# Side-chain swaps in a nanobody designed against FliT

The target is the *Paenibacillus* flagellar protein FliT, or possibly one domain of it: MRSSSLLLEELAGLYKQVLEAPSFDRYEQVSEKMDQLYLDLSEKSFTAADKLTLEQIQNMHEKVIAVIQQEQKEIKNQINTMEMKKNVSNAYSTKASYTNDAFFVDIRN

The starting binder is a 117-residue nanobody: DVQLVESGGGVVQPGGSLRLSCVASGYTSSIFIMGWYRQAPGKEREKVAHISVGGIATYADSAKGRFTISRDESKNTVYLQMNSLRPEDTAAYYCRAIKWSGLPSYWGQGTLVTVSS

Modelled complex:
Amino acid sequence: MRSSSLLLEELAGLYKQVLEAPSFDRYEQVSEKMDQLYLDLSEKSFTAADKLTLEQIQNMHEKVIAVIQQEQKEIKNQINTMEMKKNVSNAYSTKASYTNDAFFVDIRN
Amino acid sequence: DVQLVESGGGVVQPGGSLRLSCVASGYTSSIFIMGWYRQAPGKEREKVAHISVGGIATYADSAKGRFTISRDESKNTVYLQMNSLRPEDTAAYYCRAIKWSGLPSYWGQGTLVTVSS
């Protein structure tokens, strides 16, 4: 059973990894572990000692969400352009998965 | 806070399909992860699938290949498409939302799925 402070430091580390070269692909590489950390944290209580790490995570979270939102917008624009051109081969399995996961633009706040 | 309402449960024959819906309302912009859990009588609640803020789905082994989780941002709704249903899929199915800012998480009241001949 891991403490909240250990889980939060791991989570902060994942945010830092994404922000070293911000992109959806970089986020995707860590997303499963990041989600598991949030699942584990949902069962914990935070202490005053966790405050600084939580503030760091909040700041990094906002930056990562902005990257995700911007790239999702760009992908949507590319899909519209490909549909207009008709000669573009169907953006293969990645597009299908990404389109099905759809443009969740309200994550901020 | 966030409120979650599930629907779409029912009684189906083995091999059948159902699509569950979970509508989120309230402060939905804070939601980081949405997921589906289930609890069969006499068993512990178990995760079926979840979908991340980036739209990436993760499945329990029991759901892989048969179930699909998806999200419709325009309706604040998460779906669970369940195909090739088996009697062991019989359970109450619950929607869960986890906020990015930590705790608490939120649960719906559940929708019942029964798979029987």
């Amino acid at each position: 059973m891991r403490s909240s402070s250990l889980l939060l430091e791991e989570l902060a580390g994942l945010y830092k990894q994404v922000l070293e070269a911000p992109s959806f692909d970089r986020y995707e590489q860590v997303s499963e572990k990041m989600d598991q950390l949030y699942l584990d944290l949902s069962e914990k209580s935070f202490t005053a000692a966790d405050k600084l790490t939580l503030e760091q995570i909040q700041n990094m979270h906002e930056k990562v969400i902005a990257v995700i939102q911007q790239e999702q917008k760009e992908i949507k624009n590319q899909i519209n352009t490909m549909e207009m051109k008709k000669n573009v081969s169907n953006a293969y399995s990645t597009k299908a998965s990404y389109t099905n996961d759809a443009f969740f633009v309200d994550i901020r706040n | 806070d966030v409120q979650l309402v599930e629907s779409g449960g029912g009684v189906v024959q083995p091999g059948g399909s159902l699509r569950l819906s979970c509508v989120a309302s309230g402060y939905t912009s804070s939601i980081f992860i949405m997921g589906w859990y289930r609890q069969a009588p006499g068993k512990e609640r178990e995760k079926v699938a979840h979908i991340s803020v980036g739209g990436i789905a993760t499945y329990a082994d029991s759901a892989k290949g048969r179930f699909t989780i998806s999200r419709d941002e325009s309706k604040n709704t998460v779906y669970l498409q369940m195909n090739s249903l088996r009697p062991e899929d019989t359970a109450a199915y619950y929607c869960r939302a986890i906020k990015w800012s930590g705790l608490p998480s939120y649960w719906g009241q559940g929708t019942l799925v029964t798979v029987s001949s």

The site is largely helical. At the outset the binder's CDR2 loop lies against target Phe24, Tyr27, Glu28, Asp35 and Ile65, while CDR1 and CDR3 cover a patch around target Tyr38, Ser42 and His61. Numbering is sequential along each chain and follows no antibody scheme.

All structures and effects described here are computed, and none is measured. Each mutant carries one or more swaps in the binder and is compared with the incumbent, the best design so far.

## 1. Ser29→Leu + Ile98→Ser

Ser29 in CDR1 has no lasting contact, while Ile98 in CDR3 rests on target Leu39 and Ser42. The calculation disfavors the mutant and cannot place it reliably. Losing nonpolar bulk beside Leu39 is a plausible cause, though either swap could be responsible.

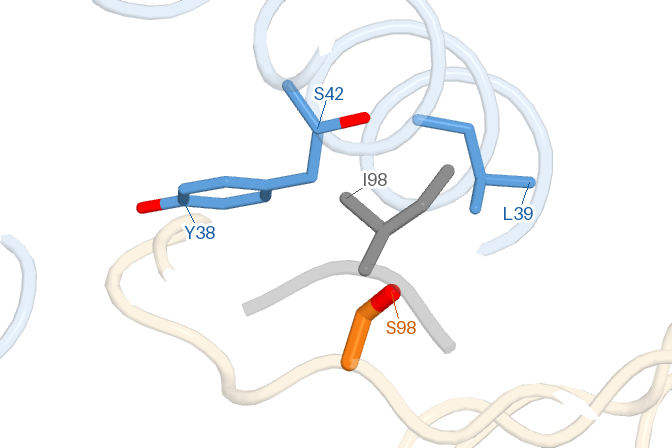
Ile98→Ser near target Tyr38, Leu39 and Ser42, with the old side chain gray, the new one orange and target residues blue. Throughout, dashed lines are the polar contacts of just the one model drawn; the text goes by what most predictions agree on, which may be fewer bonds.

## 2. Ile56→His + Trp100→Asn

Ile56 in CDR2 packs against target Phe24, Tyr27 and Glu28. Trp100 in CDR3 touches target Gln58 and His61 and makes a backbone hydrogen bond with Tyr38. The pair is predicted to destabilize the complex, leaving the binding geometry uncertain. Both swaps put polar groups in place of hydrophobic ones, probably sacrificing buried surface.

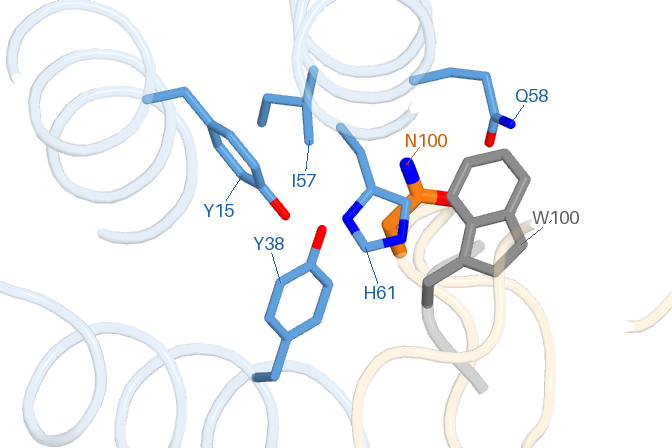
Trp100→Asn near target Tyr38, Ile57, Gln58 and His61.

## 3. Ser30→Tyr

Ser30 in CDR1 has no regular partner on the target. The calculation is essentially indifferent to the swap, and the incumbent stays. Tyr30 packs against target Glu62 and hydrogen-bonds to it. The binder also shifts, so that its Trp100 trades the backbone bond with target Tyr38 for packing on Tyr38 and Ile57. Gains and losses may simply cancel.

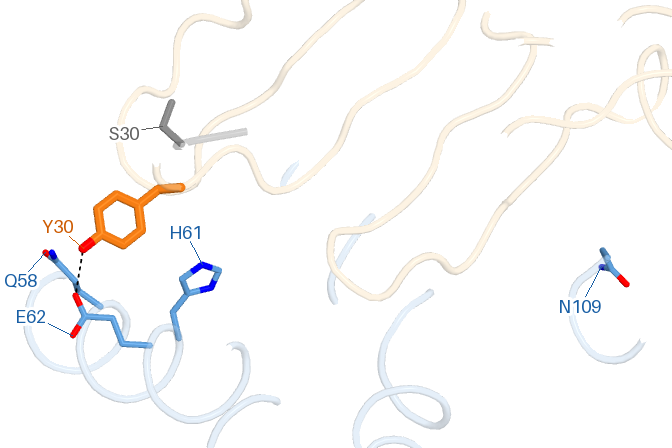
Ser30→Tyr near target Gln58, His61 and Glu62.

## 4. Ser30→Gln

The same unengaged serine receives a longer polar side chain. Predicted stability is about unchanged, and the swap is not kept. The binder moves, but Gln30 finds no persistent partner. Position 30 appears tolerant, probably because it lies at the rim of the interface.

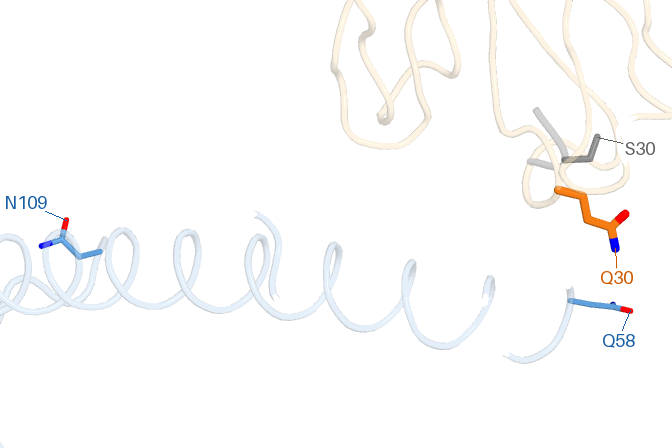
Ser30→Gln near target Gln58 and Asn109.

## 5. Ile33→Val + Ser105→Pro

Ile33 in CDR1 lies against target Asp35, and Ser105 in CDR3 only grazes target Ser42. This mutant is disfavored by the calculation, with no dependable placement. Valine shortens a packing side chain, while proline removes a hydroxyl and constrains the backbone, and either could be costly.

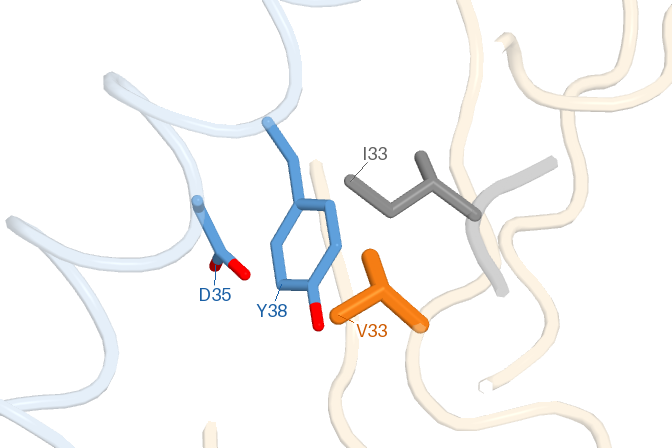
Ile33→Val near target Asp35 and Tyr38.

## 6. Val53→Ala + Gly54→Val

In CDR2, Val53 contacts target Ile65, and the backbone of Gly54 hydrogen-bonds to target Tyr27. The swaps are predicted to destabilize the complex, and no clear binding mode emerges. Alanine may reach Ile65 less well, or a branched side chain may strain the loop at 54.

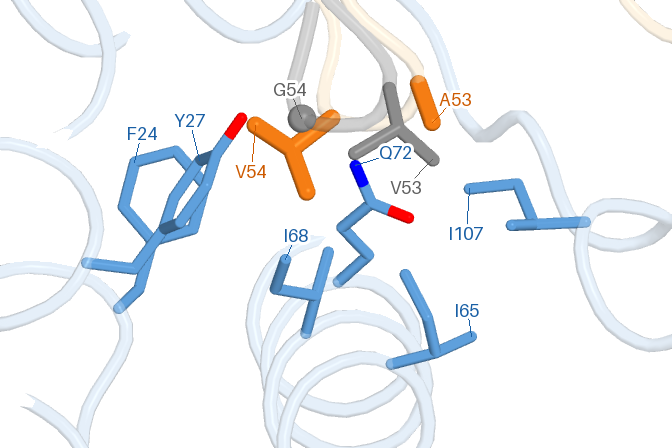
Val53→Ala + Gly54→Val, laid onto the incumbent's pose, near target Tyr27, Ile65 and Ile68.

## 7. Gly54→Ser + Leu103→Asp

Gly54 supplies the backbone bond to target Tyr27, and Leu103 in CDR3 leans on target Ser42, Lys44 and Phe46. The calculation disfavors the combination and leaves its orientation unresolved. A carboxylate is costly to bury where leucine sat, although the serine may contribute too.

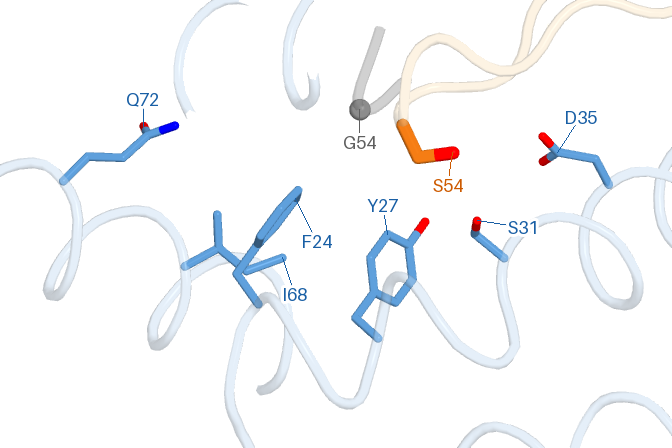
Gly54→Ser near target Phe24, Tyr27 and Ile68.

## 8. Ile33→Leu + Val53→Ser

Ile33 meets target Asp35, and Val53 meets target Ile65. A less stable complex is predicted, without a trustworthy arrangement of the chains. Serine is a poor partner for isoleucine, and leucine changes the shape at 33, but their effects cannot be separated.

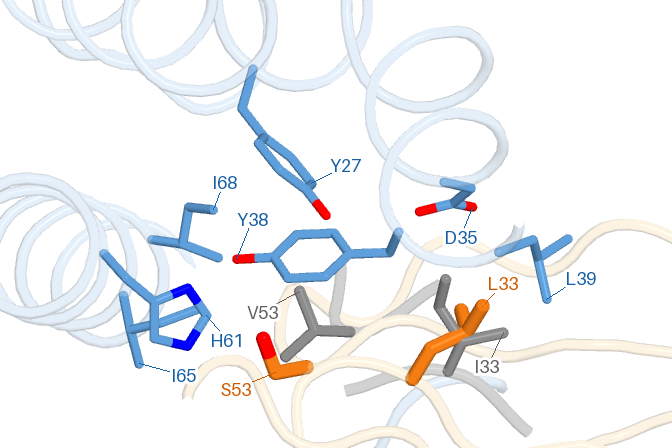
Ile33→Leu + Val53→Ser near target Asp35, Tyr38 and Ile65.

## 9. Arg96→Gln

Arg96, at the base of CDR3, hydrogen-bonds to target Ser42. The swap is disfavored by the calculation, and the binder's position becomes doubtful. Arginine's reach or charge may matter, either at the interface or in supporting the loop.

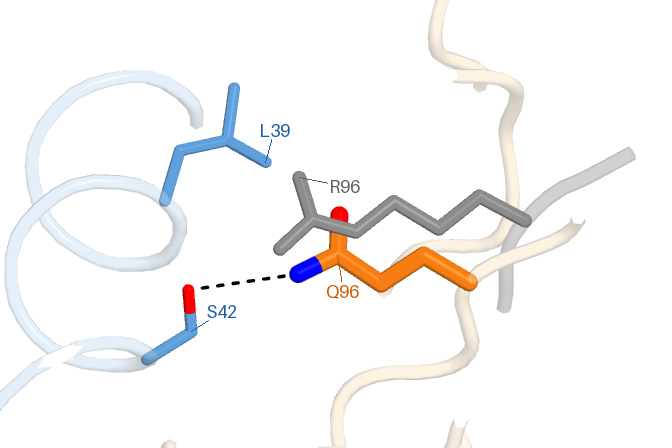
Arg96→Gln near target Leu39 and Ser42.

## 10. Phe32→Ile

Phe32 in CDR1 sits against target Met34, Tyr38 and His61. The calculation favors the mutant, which becomes the incumbent. Ile32 retains only Tyr38, but the binder resettles: its Ile33 and Trp100 now pack on that tyrosine, and its Thr58 reaches target Glu32. The Arg96 bond to target Ser42 and the Trp100 backbone bond both disappear, so neither seems essential. The smaller side chain may let its neighbors fit better.

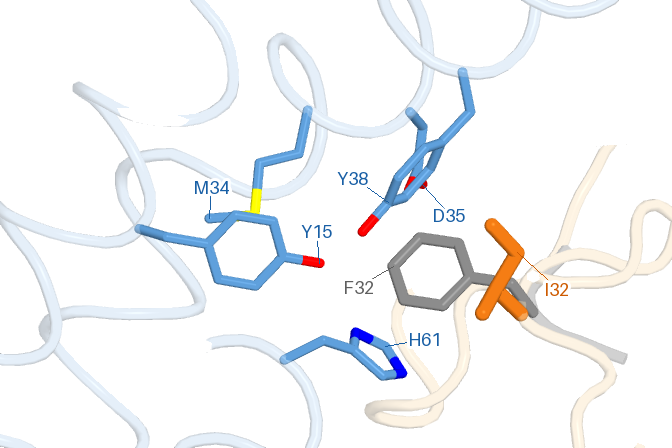
Phe32→Ile near target Met34, Tyr38 and His61.

## 11. Val53→Phe

Val53 touches only target Ile65. The swap is predicted to stabilize the complex and is carried forward. Phe53 keeps Ile65 and adds target Tyr27, Met34, His61, Val64 and Ile68. The ring probably fills a largely hydrophobic hollow that valine is too short to occupy.

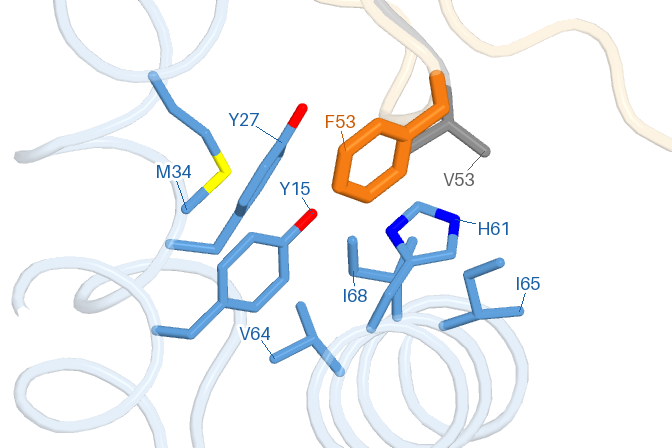
Val53→Phe among target Tyr27, Met34, His61, Val64, Ile65 and Ile68.

## 12. Ile98→Trp + Trp100→Phe

Ile98 rests on target Leu39 and Ser42. Trp100 now lies against target Tyr38, Leu54, Ile57 and Gln58, hydrogen-bonding to the last. The calculation strongly disfavors this mutant and finds no convincing fit. Tryptophan may crowd position 98, while phenylalanine at 100 has a smaller ring and no side-chain donor. Either or both could explain the large loss.

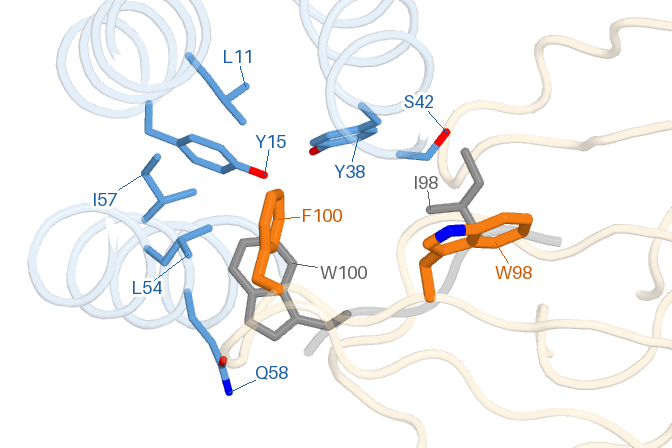
Ile98→Trp + Trp100→Phe near target Tyr38, Ser42, Leu54, Ile57 and Gln58.

## 13. Ser105→Leu

In the incumbent, Ser105 hydrogen-bonds to target Ser42 and Glu43 and packs against the latter. Leucine is predicted to destabilize the complex. It merely rests on Ser42, and the binder shifts. Binder Leu103 gains target Phe46 but loses a backbone bond with Ser42, while binder Ile33 and Thr58 leave target Tyr38 and Glu32. This polar target loop seems to prefer a small hydrogen-bonding partner.

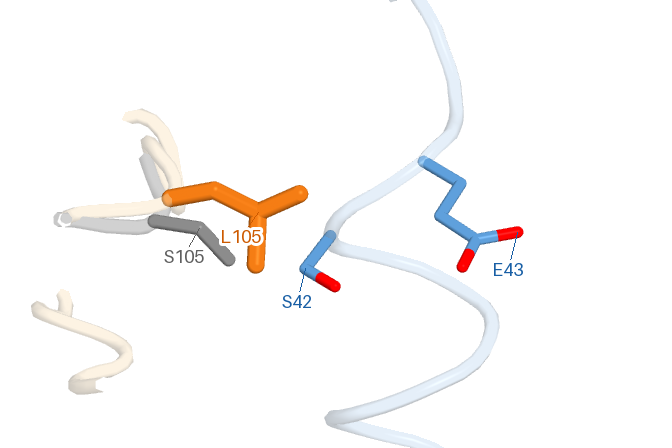
Ser105→Leu near target Ser42 and Glu43.

## 14. Thr28→Tyr + Ser52→Asn

Thr28 in CDR1 has no consistent contact, and Ser52 in CDR2 hydrogen-bonds to target Tyr27. The pair is favored by the calculation and joins the incumbent. Tyr28 stays unengaged, whereas Asn52 bonds to both Tyr27 and target Asp35 and packs against the aspartate. Elsewhere, binder Arg96 regains target Ser42 and binder Leu103 trades its backbone bond for target Phe46, while the Ile33 and Thr58 contacts gained in mutant 10 lapse. The bridging amide is the likelier source of the gain, though it is not tested alone.

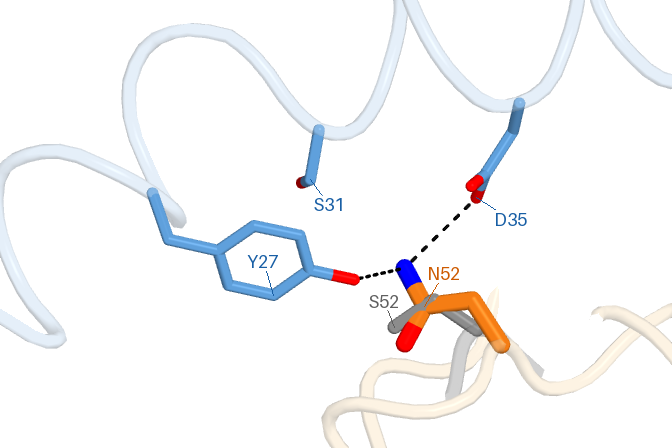
Ser52→Asn near target Tyr27, Ser31 and Asp35.

## 15. Ile98→Leu

Ile98 still contacts target Leu39 and Ser42. The swap is roughly neutral in the calculation and is not adopted. Leu98 keeps Ser42 and exchanges Leu39 for target Tyr38, suggesting that either isomer supplies enough nonpolar bulk.

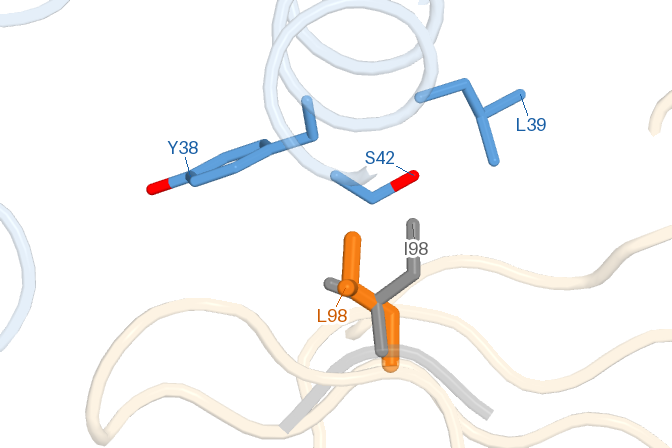
Ile98→Leu near target Tyr38, Leu39 and Ser42.

## 16. Gly54→Ser

Gly54, whose backbone bonds to target Tyr27, is now swapped alone. The calculation disfavors the change. Ser54 only brushes Tyr27, and neighboring binder Phe53 loses target Met34. Binder Arg96 moves its bond from target Ser42 to the Leu39 backbone, and binder Thr58 and Leu103 regain contacts without making up the loss. The loop probably needs glycine's compactness or backbone freedom, consistent with mutants 6 and 7.

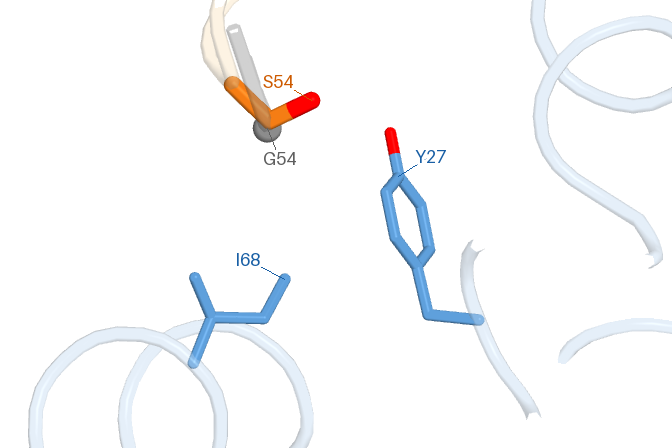
Gly54→Ser near target Tyr27 and Ile68.

## 17. Ser101→Pro + Gly102→Leu

In CDR3, Ser101 has no settled contact and Gly102 just skims target Phe46. Together the swaps are predicted to stabilize the complex, and both are kept. Pro101 lightly touches target Gln58, and Leu102 packs on target Lys51. Binder Trp100 picks up target Leu54, and binder Ser105 and the Leu103 backbone bond to target Ser42. Binder Ile33, Arg96 and Leu103 lose target Leu39, Ser42 and Phe46, respectively. Proline may stiffen the loop while leucine covers the lysine's aliphatic stem, but their shares are unknown.

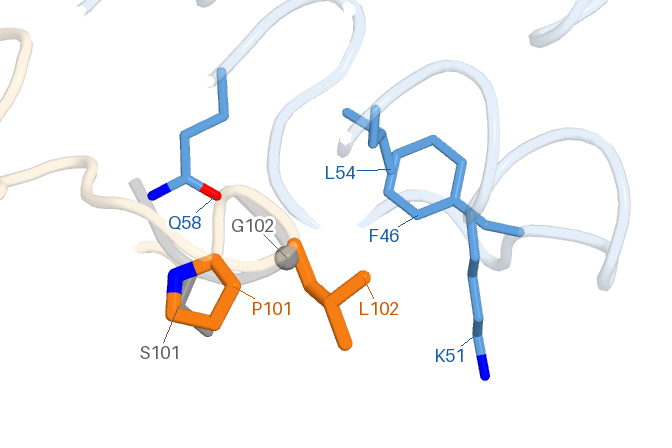
Ser101→Pro + Gly102→Leu near target Phe46, Lys51, Leu54 and Gln58.

## What the predictions favor against FliT

The best design carries Thr28→Tyr + Phe32→Ile + Ser52→Asn + Val53→Phe + Ser101→Pro + Gly102→Leu. It has a confidently modelled interface and is strongly favored by the calculation over the start.

Its sequence is: DVQLVESGGGVVQPGGSLRLSCVASGYYSSIIIMGWYRQAPGKEREKVAHINFGGIATYADSAKGRFTISRDESKNTVYLQMNSLRPEDTAAYYCRAIKWPLLPSYWGQGTLVTVSS

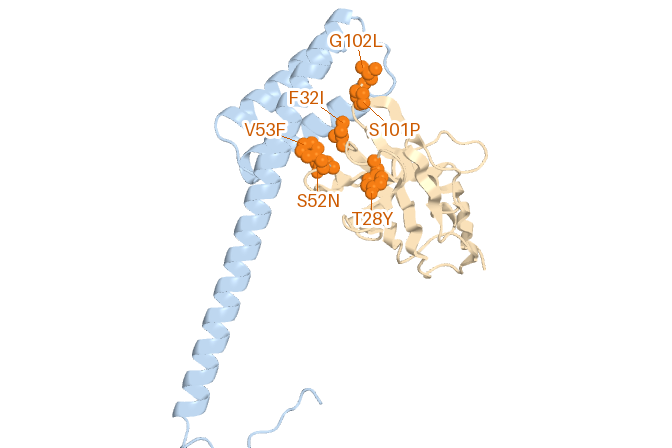
The final complex, with the target pale blue, the binder pale orange and side chains that differ from the start as orange spheres.

The predictions favor hydrophobic packing around two aromatic anchors. Binder Phe53 lies between target Tyr27, Met34, His61, Val64, Ile65 and Ile68, and binder Trp100 spans target Tyr38, Leu54, Ile57, Gln58 and His61. Medium aliphatic side chains surround them: binder Ile32 and Leu103 on target Tyr38, Ile56 on target Phe24 and Tyr27, Leu102 on target Lys51, and isoleucine or leucine at 98 beside target Ser42.

Polar groups are favored where the target offers partners, with binder His50 and Asn52 at target Asp35 and binder Ser105 at target Ser42 and Glu43. Position 30 offers little to gain.

Single swaps argue against replacing Gly54, exchanging Arg96 for glutamine, putting leucine at 105 or keeping phenylalanine at 32. On the weaker evidence of paired swaps, the predictions also discourage shrinking either aromatic anchor, altering Ile33, placing tryptophan at 98, and introducing polar or charged side chains at 56, 98 or 103.